The target is an electron transfer flavoprotein alpha/beta-subunit N-terminal domain-containing protein.

Target sequence: MELIALLTSNKQTWSQVSGLIKEGEWDNIIVLGTDEAKSFTAEKNFEFIKTDFDQRLVDLKQELQEKLKGKIKGTEVALTIASGNGKEHMALISAILSQPAGIRFTALTKDGIVFL

Starting nanobody, numbered sequentially along its chain: EVQLVESGGGLVQPGGSLTLSCAASGSIFSLYAMAWYRQAPGKKRELVAGIAKTGDGYYMDSVKGRFTISRDNAKNSVYLQMNSLRAEDTAVYYCAAAREYDDDTYIRKLYWGQGTLVTVSS

Co-folded model of the target and the binder:
């Protein structure tokens, strides 16, 4: 299962995303982030994709759909909403669901990784 | 490949301070984001703080206000100033580096130092 995560300018959530990357069993990891998020690190290798999150919802969805084209290899992806806001999540969810792929929401809790 | 050597670990009493240093070689340091990780006994390694190649830092919640990450590109070094130390801060601290690319898409690989032990004990 692949993991997809957002990293935006709200750096307070970055350590939680780093922890989720470390704790999970991921076949591939895709991080969609701002230019500022290029400084983000995690213990496992990941593909970083620069994304302009300041766009209108429809334009942001279209960019995410294009940048994710061909990168989802399985039938289902793990998606975290630990970082990002409602517009960003809505755009990303819509972009993923425009492909033949399902979503499993995931989070890191004090008791470990949960799938919702 | 970038090579990283940590120093400055040791024994300190609760409420004390330490400065960790990490010297980088083998690559152009100014192109790298840097980070500190730590692994406490019996626990998994965790991100403590990171710093962009531009100097902007970020921190885990438990160390905000107590720890400060900084870098000196002229000395190819990153630092972690640790103040108000607690027993929970006892860990091996690891320096880590990742190159920042100008490209829109790339694979992030992390390079590690060997670690330096910090013990906070009465």

Every structure and every effect on binding described here comes from computation, with nothing measured in an experiment.

## Design 1: Gly57

What does p.Gly57Pro do in the binder's CDR2, where the glycine only grazes target Lys11?

The design is predicted to bind more tightly than the starting nanobody and becomes the running best. Pro57 stays marginal to Lys11, but binder Lys44, Tyr58 and Met60 gain contacts with target Lys22, Phe40 and Ser15, respectively. Proline restricts the backbone, so it may help by steadying its neighbours.

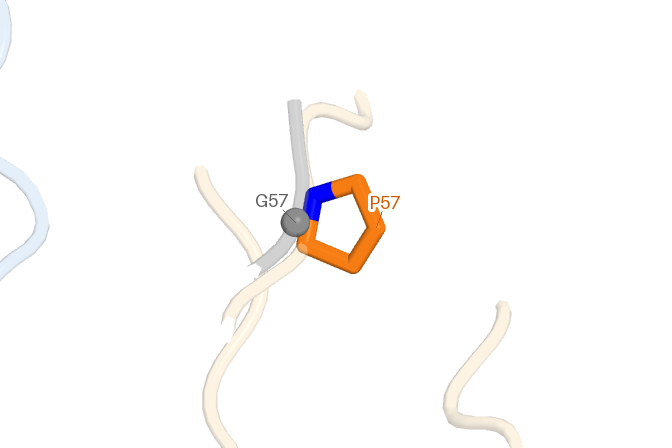
Close-up of p.Gly57Pro, with the old residue gray and the new one orange; target residues, blue in these views, are too distant to appear here. These views use one predicted model apiece and draw its polar contacts as dashes; only those that persist from model to model count as bonds in the text.

## Design 2: Thr105 and Leu110

In CDR3, Thr105 rests on target Glu47 and Leu110 on target Thr41. What follows from p.Thr105Asp + p.Leu110Tyr?

This pair is predicted to bind far more weakly than the running best, and no reliable pose emerges. Aspartate might repel Glu47, or tyrosine might fit poorly against Thr41; the effects cannot be separated.

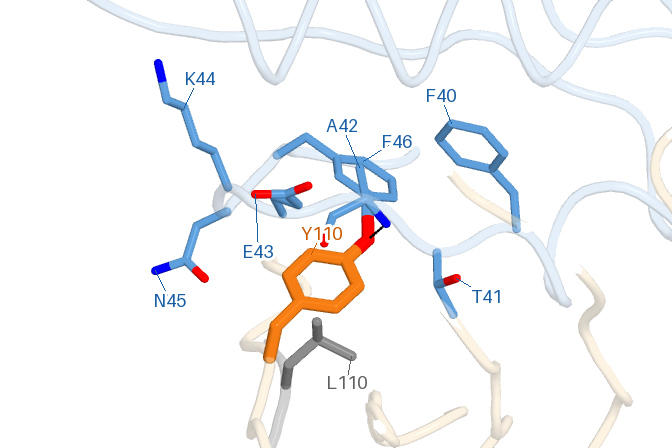
The p.Leu110Tyr substitution beside target residues Phe40 through Phe46.

## Design 3: Ile107 and Leu110

How does p.Ile107Tyr + p.Leu110Trp fare, replacing side chains that touch target Glu47 and Thr41, respectively?

Predicted binding is much weaker, and the binder's placement is uncertain. Either ring could crowd the interface, though suspicion falls on losing Leu110, a change shared with the previous design.

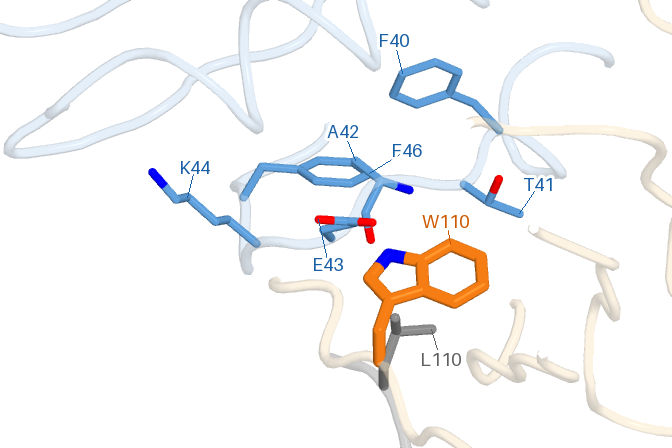
The p.Leu110Trp substitution with target residues including Thr41, Ala42 and Glu43.

## Design 4: Ala98

Ala98 in CDR3 just reaches target Thr41. What is the effect of p.Ala98Glu?

The nanobody is predicted to bind far more weakly, with no dependable structure to inspect. One plausible cause is the cost of burying a negative charge without a partner.

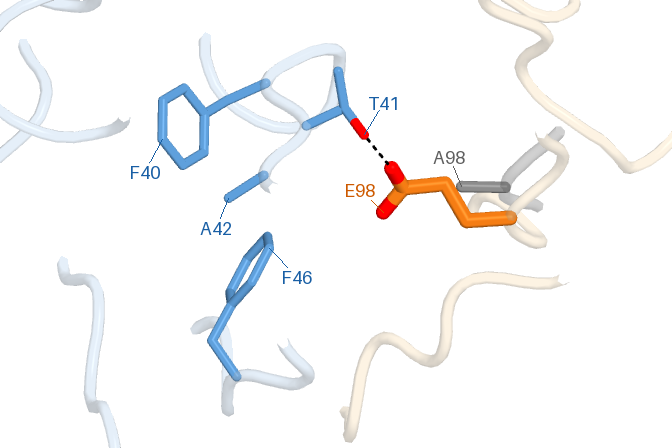
The p.Ala98Glu substitution near target Phe40, Thr41, Ala42 and Phe46.

## Design 5: Ile107

What happens when p.Ile107Asn makes a side chain lying against target Glu47 polar?

Predicted binding is about the same, so the running best stands. Asn107 only brushes target Phe46 and Glu47, suggesting that the isoleucine's packing contributes little.

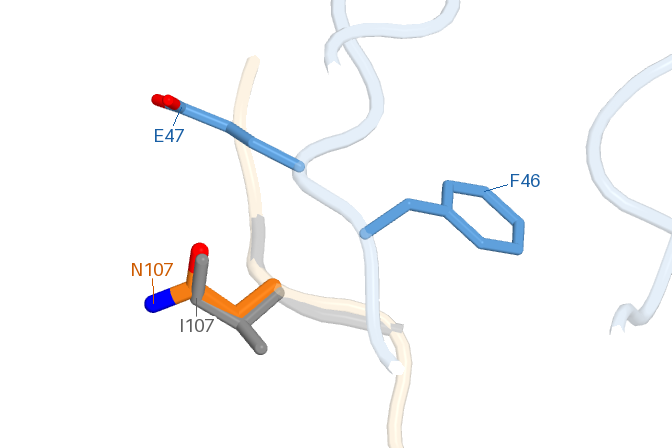
The p.Ile107Asn substitution beside target Phe46 and Glu47.

## Design 6: Ile107 again

And p.Ile107Ser, which shrinks that same side chain against target Glu47?

Modelled binding hardly changes, and Ile107 stays. Serine makes only glancing contact with target Phe46 and Glu47, while binder Asp104 gains a salt bridge to target Lys67 without net benefit. Position 107 appears not to need a hydrophobic residue.

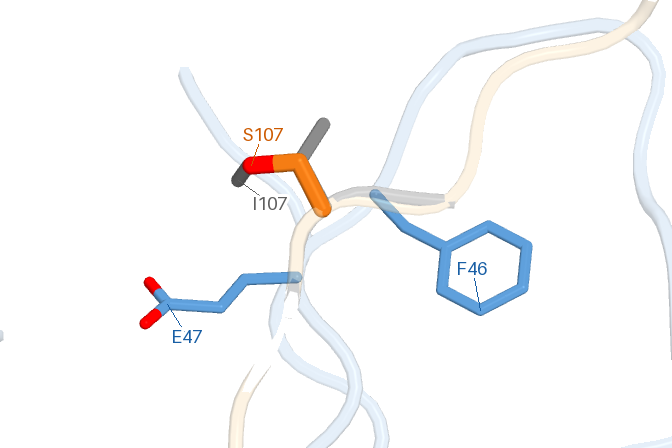
The p.Ile107Ser substitution beside target Phe46 and Glu47.

## Design 7: Ala33 and Ala98

Ala33 in CDR1 sits against target Ser39, and Ala98 skims target Thr41. What comes of p.Ala33Tyr + p.Ala98Asn?

Together they give much weaker predicted binding and no trustworthy pose. Tyrosine may be too large for the space beside Ser39, but the asparagine could also be responsible.

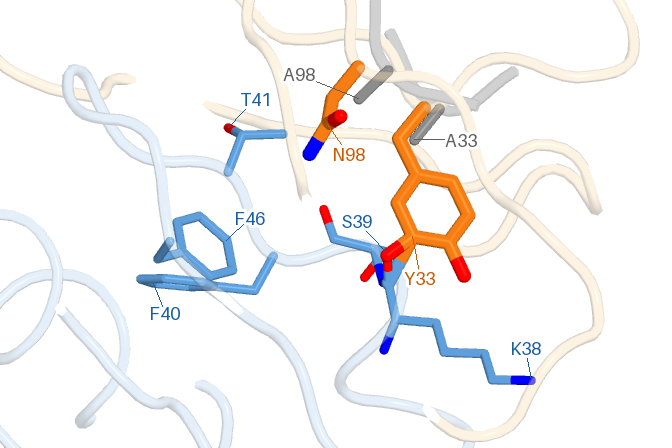
The p.Ala33Tyr + p.Ala98Asn pair with target Lys38 through Thr41 and Phe46.

## Design 8: Tyr59 and Thr105

What about p.Tyr59His + p.Thr105Val, given that Tyr59 in CDR2 scarcely meets target Ser15 and Thr105 leans on target Glu47?

The design is predicted to bind more weakly and is set aside. Val105 touches target Glu47 and Ile49, whereas His59 holds no lasting contact. Binder Glu46 loses its packing and salt bridge with target Lys22, and binder Tyr58 its hydrogen bond to the backbone of target Ser39. Tyr59 may help position these residues.

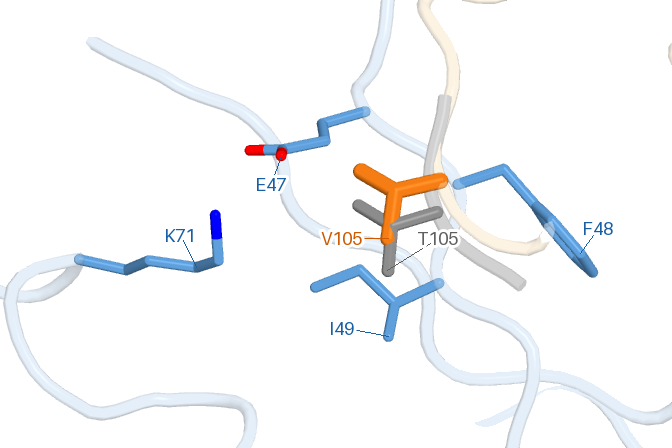
The p.Thr105Val substitution with target Glu47, Phe48, Ile49 and Lys71.

## Design 9: Arg108

Arg108 in CDR3 hydrogen-bonds to the backbone of target Lys38 and Phe40, and meets target Phe46 through both packing and backbone pairing. What does p.Arg108Trp do?

Predicted binding falls steeply, leaving no credible pose. A broad, rigid indole probably cannot follow the path of a flexible side chain or reproduce its hydrogen bonds.

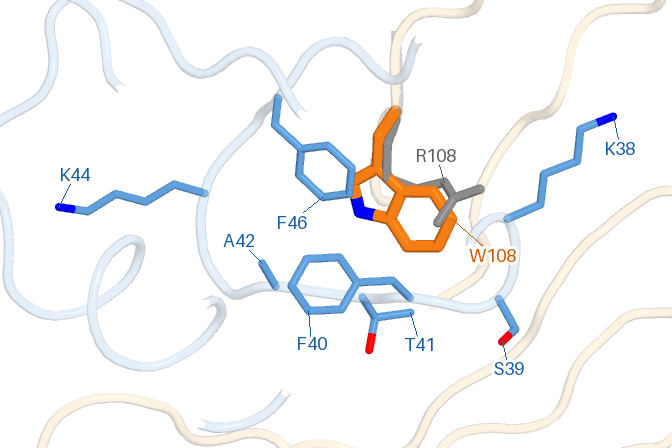
The p.Arg108Trp substitution among target residues including Lys38, Phe40 and Phe46.

## Design 10: Glu100 and Tyr101

In CDR3, Glu100 lies against target Lys38 and Ser39, and the Tyr101 backbone hydrogen-bonds to that lysine. How does p.Glu100Asn + p.Tyr101Ala perform?

It is predicted to bind far more weakly, and its contacts cannot be assigned reliably. Removing a negative charge beside Lys38 may matter, although neither substitution is tested alone.

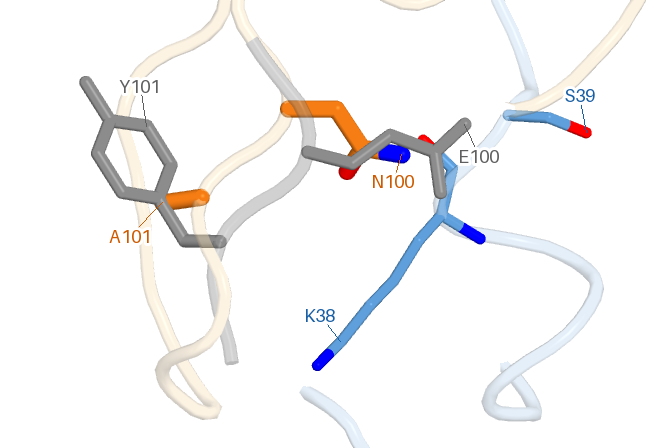
The p.Glu100Asn + p.Tyr101Ala pair beside target Lys38 and Ser39.

## Design 11: Tyr101

What results from p.Tyr101Ser, at a residue that holds target Lys38 through its backbone?

The design is predicted to bind more tightly, and Ser101 joins Pro57 in the running best. Serine keeps the backbone hydrogen bond, while binder Asp102 loses its own to Lys38. The ring seems dispensable, but these contacts do not explain the gain.

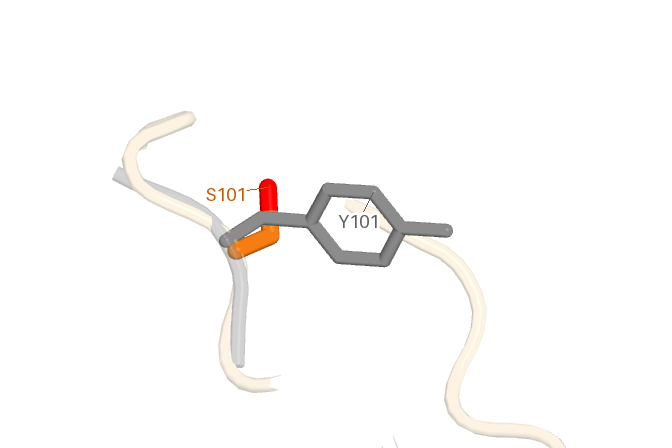
Close-up of p.Tyr101Ser, with no target residue near enough to draw.

## Design 12: Ala98 and Arg108

Ala98 lightly touches target Thr41, while Arg108 engages target Lys38, Phe40 and Phe46. Where does p.Ala98His + p.Arg108Gln lead?

Tighter binding is predicted, so both substitutions enter the running best. His98 only grazes target Lys38 and Thr41. Gln108 retains the Phe46 contacts, settles against Thr41 and now hydrogen-bonds to the backbone of target Ala42 and Lys44. Binder Lys109 also reaches target Asn45. Glutamine's amide can donate and accept hydrogen bonds, which may suit this target loop, but the credit belongs to the pair.

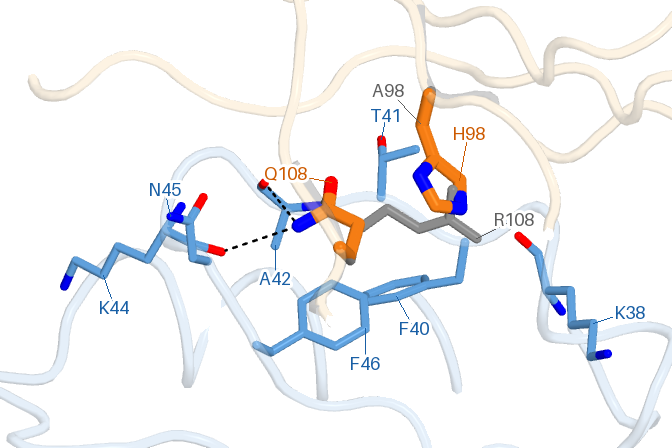
The p.Ala98His + p.Arg108Gln pair with target residues including Thr41, Ala42, Lys44 and Phe46.

## Design 13: Thr105

What if p.Thr105Phe puts a ring where threonine meets target Glu47?

Predicted binding stays level, and the running best is unchanged. Phe105 contacts target Lys71 as well as Glu47, but touching these flexible, charged side chains apparently adds little.

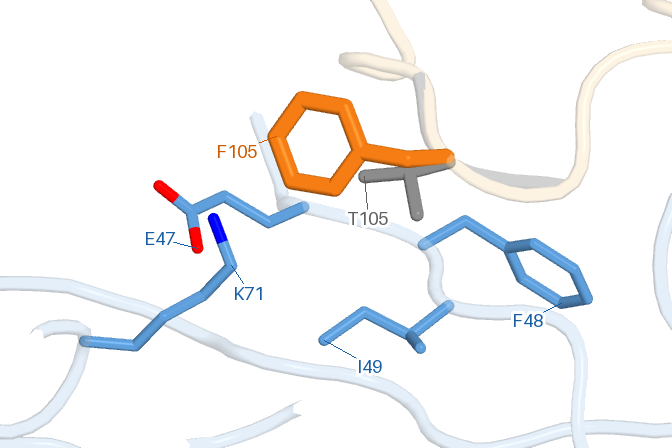
The p.Thr105Phe substitution with target Glu47, Phe48, Ile49 and Lys71.

## Design 14: Thr105 again

How does p.Thr105Val behave alone, swapping a hydroxyl for a methyl beside target Glu47?

No appreciable change in binding is predicted, and Thr105 remains. Valine again touches target Glu47 and Ile49. Its neutrality points to p.Tyr59His as the likely liability in design 8, although the running best has changed since then.

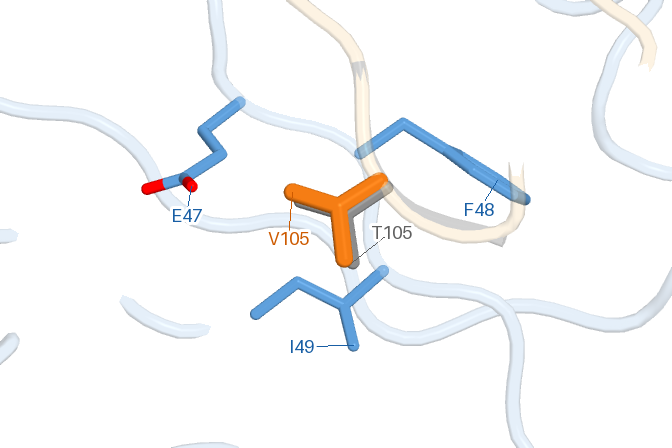
The p.Thr105Val substitution beside target Glu47, Phe48 and Ile49.

## Design 15: Asp103

Asp103 in CDR3 hydrogen-bonds through its backbone to target Lys38. What does lengthening its side chain with p.Asp103Glu do?

The design is expected to bind about as tightly as the running best and is not carried forward. Glu103 preserves both the bond and the charge, which probably explains the tie.

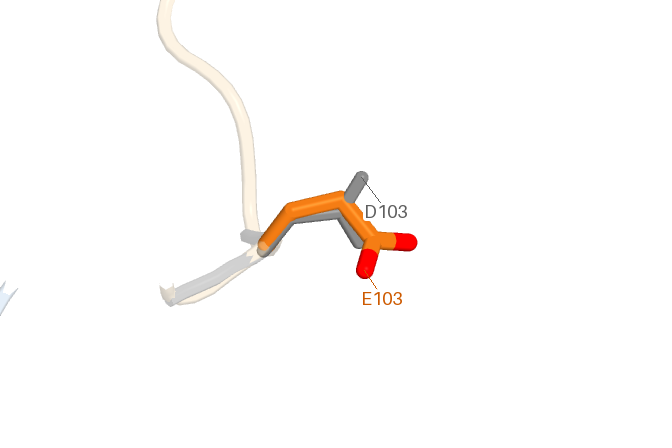
Close-up of p.Asp103Glu, with no target residue within drawing range.

## Design 16: Leu110

Leu110 rests against target Thr41. How does the binder respond to p.Leu110Met?

It is predicted to bind far more weakly. Met110 still touches Thr41, and binder His98 gains contact with target Ser39. However, binder Tyr37 loses its hydrogen bond to the Thr41 backbone, Gln108 its packing against Thr41, and Lys109 its contact with target Asn45. Leucine's branched shape may organize this patch, consistent with the losses in designs carrying tyrosine or tryptophan here.

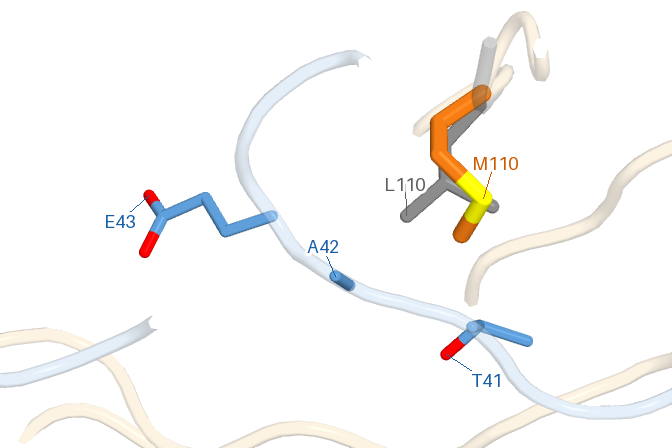
The p.Leu110Met substitution beside target Thr41, Ala42 and Glu43.

## Design 17: Gln108

Gln108 contacts target Thr41 and Phe46 and bonds to the backbone of target Ala42 and Lys44. What follows from p.Gln108Phe?

Predicted binding weakens, so glutamine stays. Phe108 keeps the packing and the backbone pairing with Phe46 but cannot make the side-chain hydrogen bonds. Nearby packing rearranges, and binder Tyr37 loses its bond to the Thr41 backbone. Together with the tryptophan result, this suggests a preference for a flexible, polar side chain.

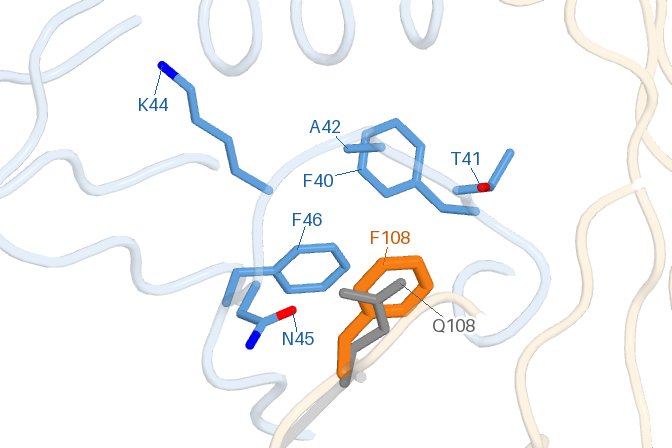
The p.Gln108Phe substitution with target residues including Thr41, Ala42, Lys44 and Phe46.

## Design 18: Tyr58

Tyr58 in CDR2 nestles against target Trp14, Ser39 and Phe40 and hydrogen-bonds to the backbone of target Ser39 and Thr41. What does p.Tyr58Lys change?

The result is predicted to bind much more weakly. Lys58 finds no stable contact, binder Ala33 leaves Ser39, and binder Tyr37 loses its hydrogen bonds to Thr41. New bonds to target Lys22 and Lys38 do not compensate. The tyrosine likely anchors the binder where a target helix and loop meet.

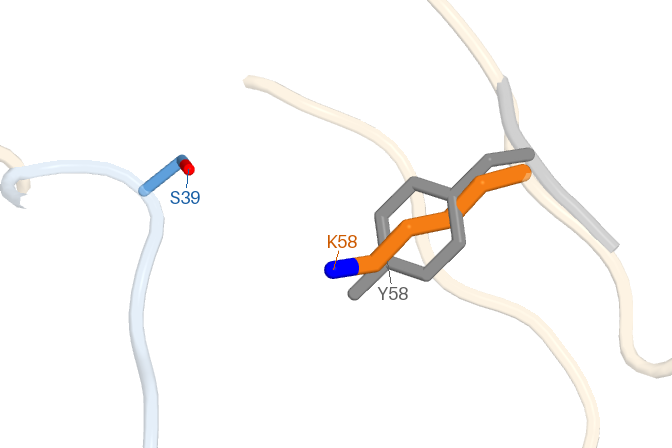
The p.Tyr58Lys substitution near target Ser39, with the old binder laid onto the new pose.

## Design 19: Tyr58 and Tyr106

Tyr58 bridges target Trp14 and Ser39 through Thr41, while Tyr106 in CDR3 lies against target Lys38 and Phe48 and pairs with the latter's backbone. How does p.Tyr58Phe + p.Tyr106Asp fare?

Far weaker binding is predicted. Phe58 retains only Trp14, and Asp106 only the backbone pairing. Binder Lys44 also loses its bond to target Glu23, and binder Asp61 its hold on target Ser15. Both the Tyr58 hydroxyl and the Tyr106 ring may matter, but their shares are unknown.

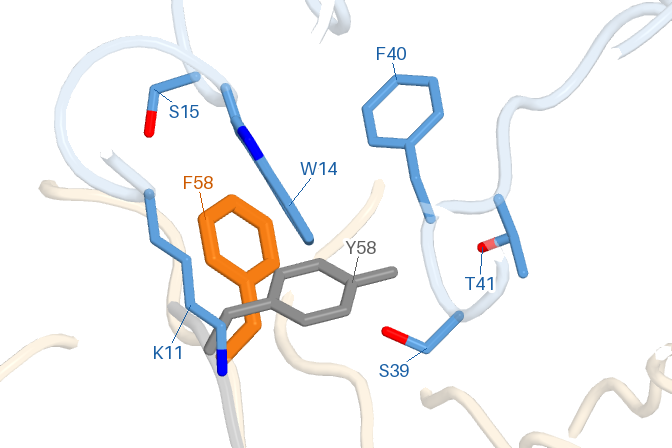
The p.Tyr58Phe substitution with target residues including Trp14, Ser39, Phe40 and Thr41.

## The overall best

Which design comes out ahead?

Design 12, carrying p.Gly57Pro + p.Ala98His + p.Tyr101Ser + p.Arg108Gln, is predicted to bind far more tightly than the starting nanobody, with a confidently modelled interface.

Final sequence: EVQLVESGGGLVQPGGSLTLSCAASGSIFSLYAMAWYRQAPGKKRELVAGIAKTGDPYYMDSVKGRFTISRDNAKNSVYLQMNSLRAEDTAVYYCAAHRESDDDTYIQKLYWGQGTLVTVSS

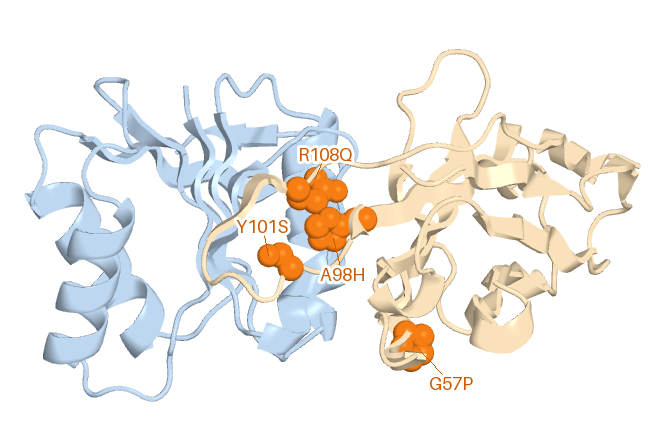
The whole final complex, with the target pale blue, the binder pale orange and the side chains that differ from the start as orange spheres.

What does this target want from a binder?

The predictions favor a close fit around the target loop containing Thr41: tyrosine at binder position 58, leucine at 110, and a flexible hydrogen-bonding side chain at 108, best as glutamine alongside His98. Framework Tyr37 bonds to the same loop, and binder Arg45 and Glu46 form salt bridges with target Glu43 and Lys22. Binder Asp104, Tyr106 and Gln108 pair backbone to backbone with the target strand at Lys50, Phe48 and Phe46.

Away from these anchors, the predictions favor binder Pro57 and Ser101, and tolerate the single substitutions tried at 103, 105 and 107. They disfavor aromatic rings at 108, glutamate at 98, and replacing Tyr58 or Leu110. Keeping Ala33, Tyr59, Glu100 and Tyr106 also looks prudent, although that evidence comes only from paired substitutions.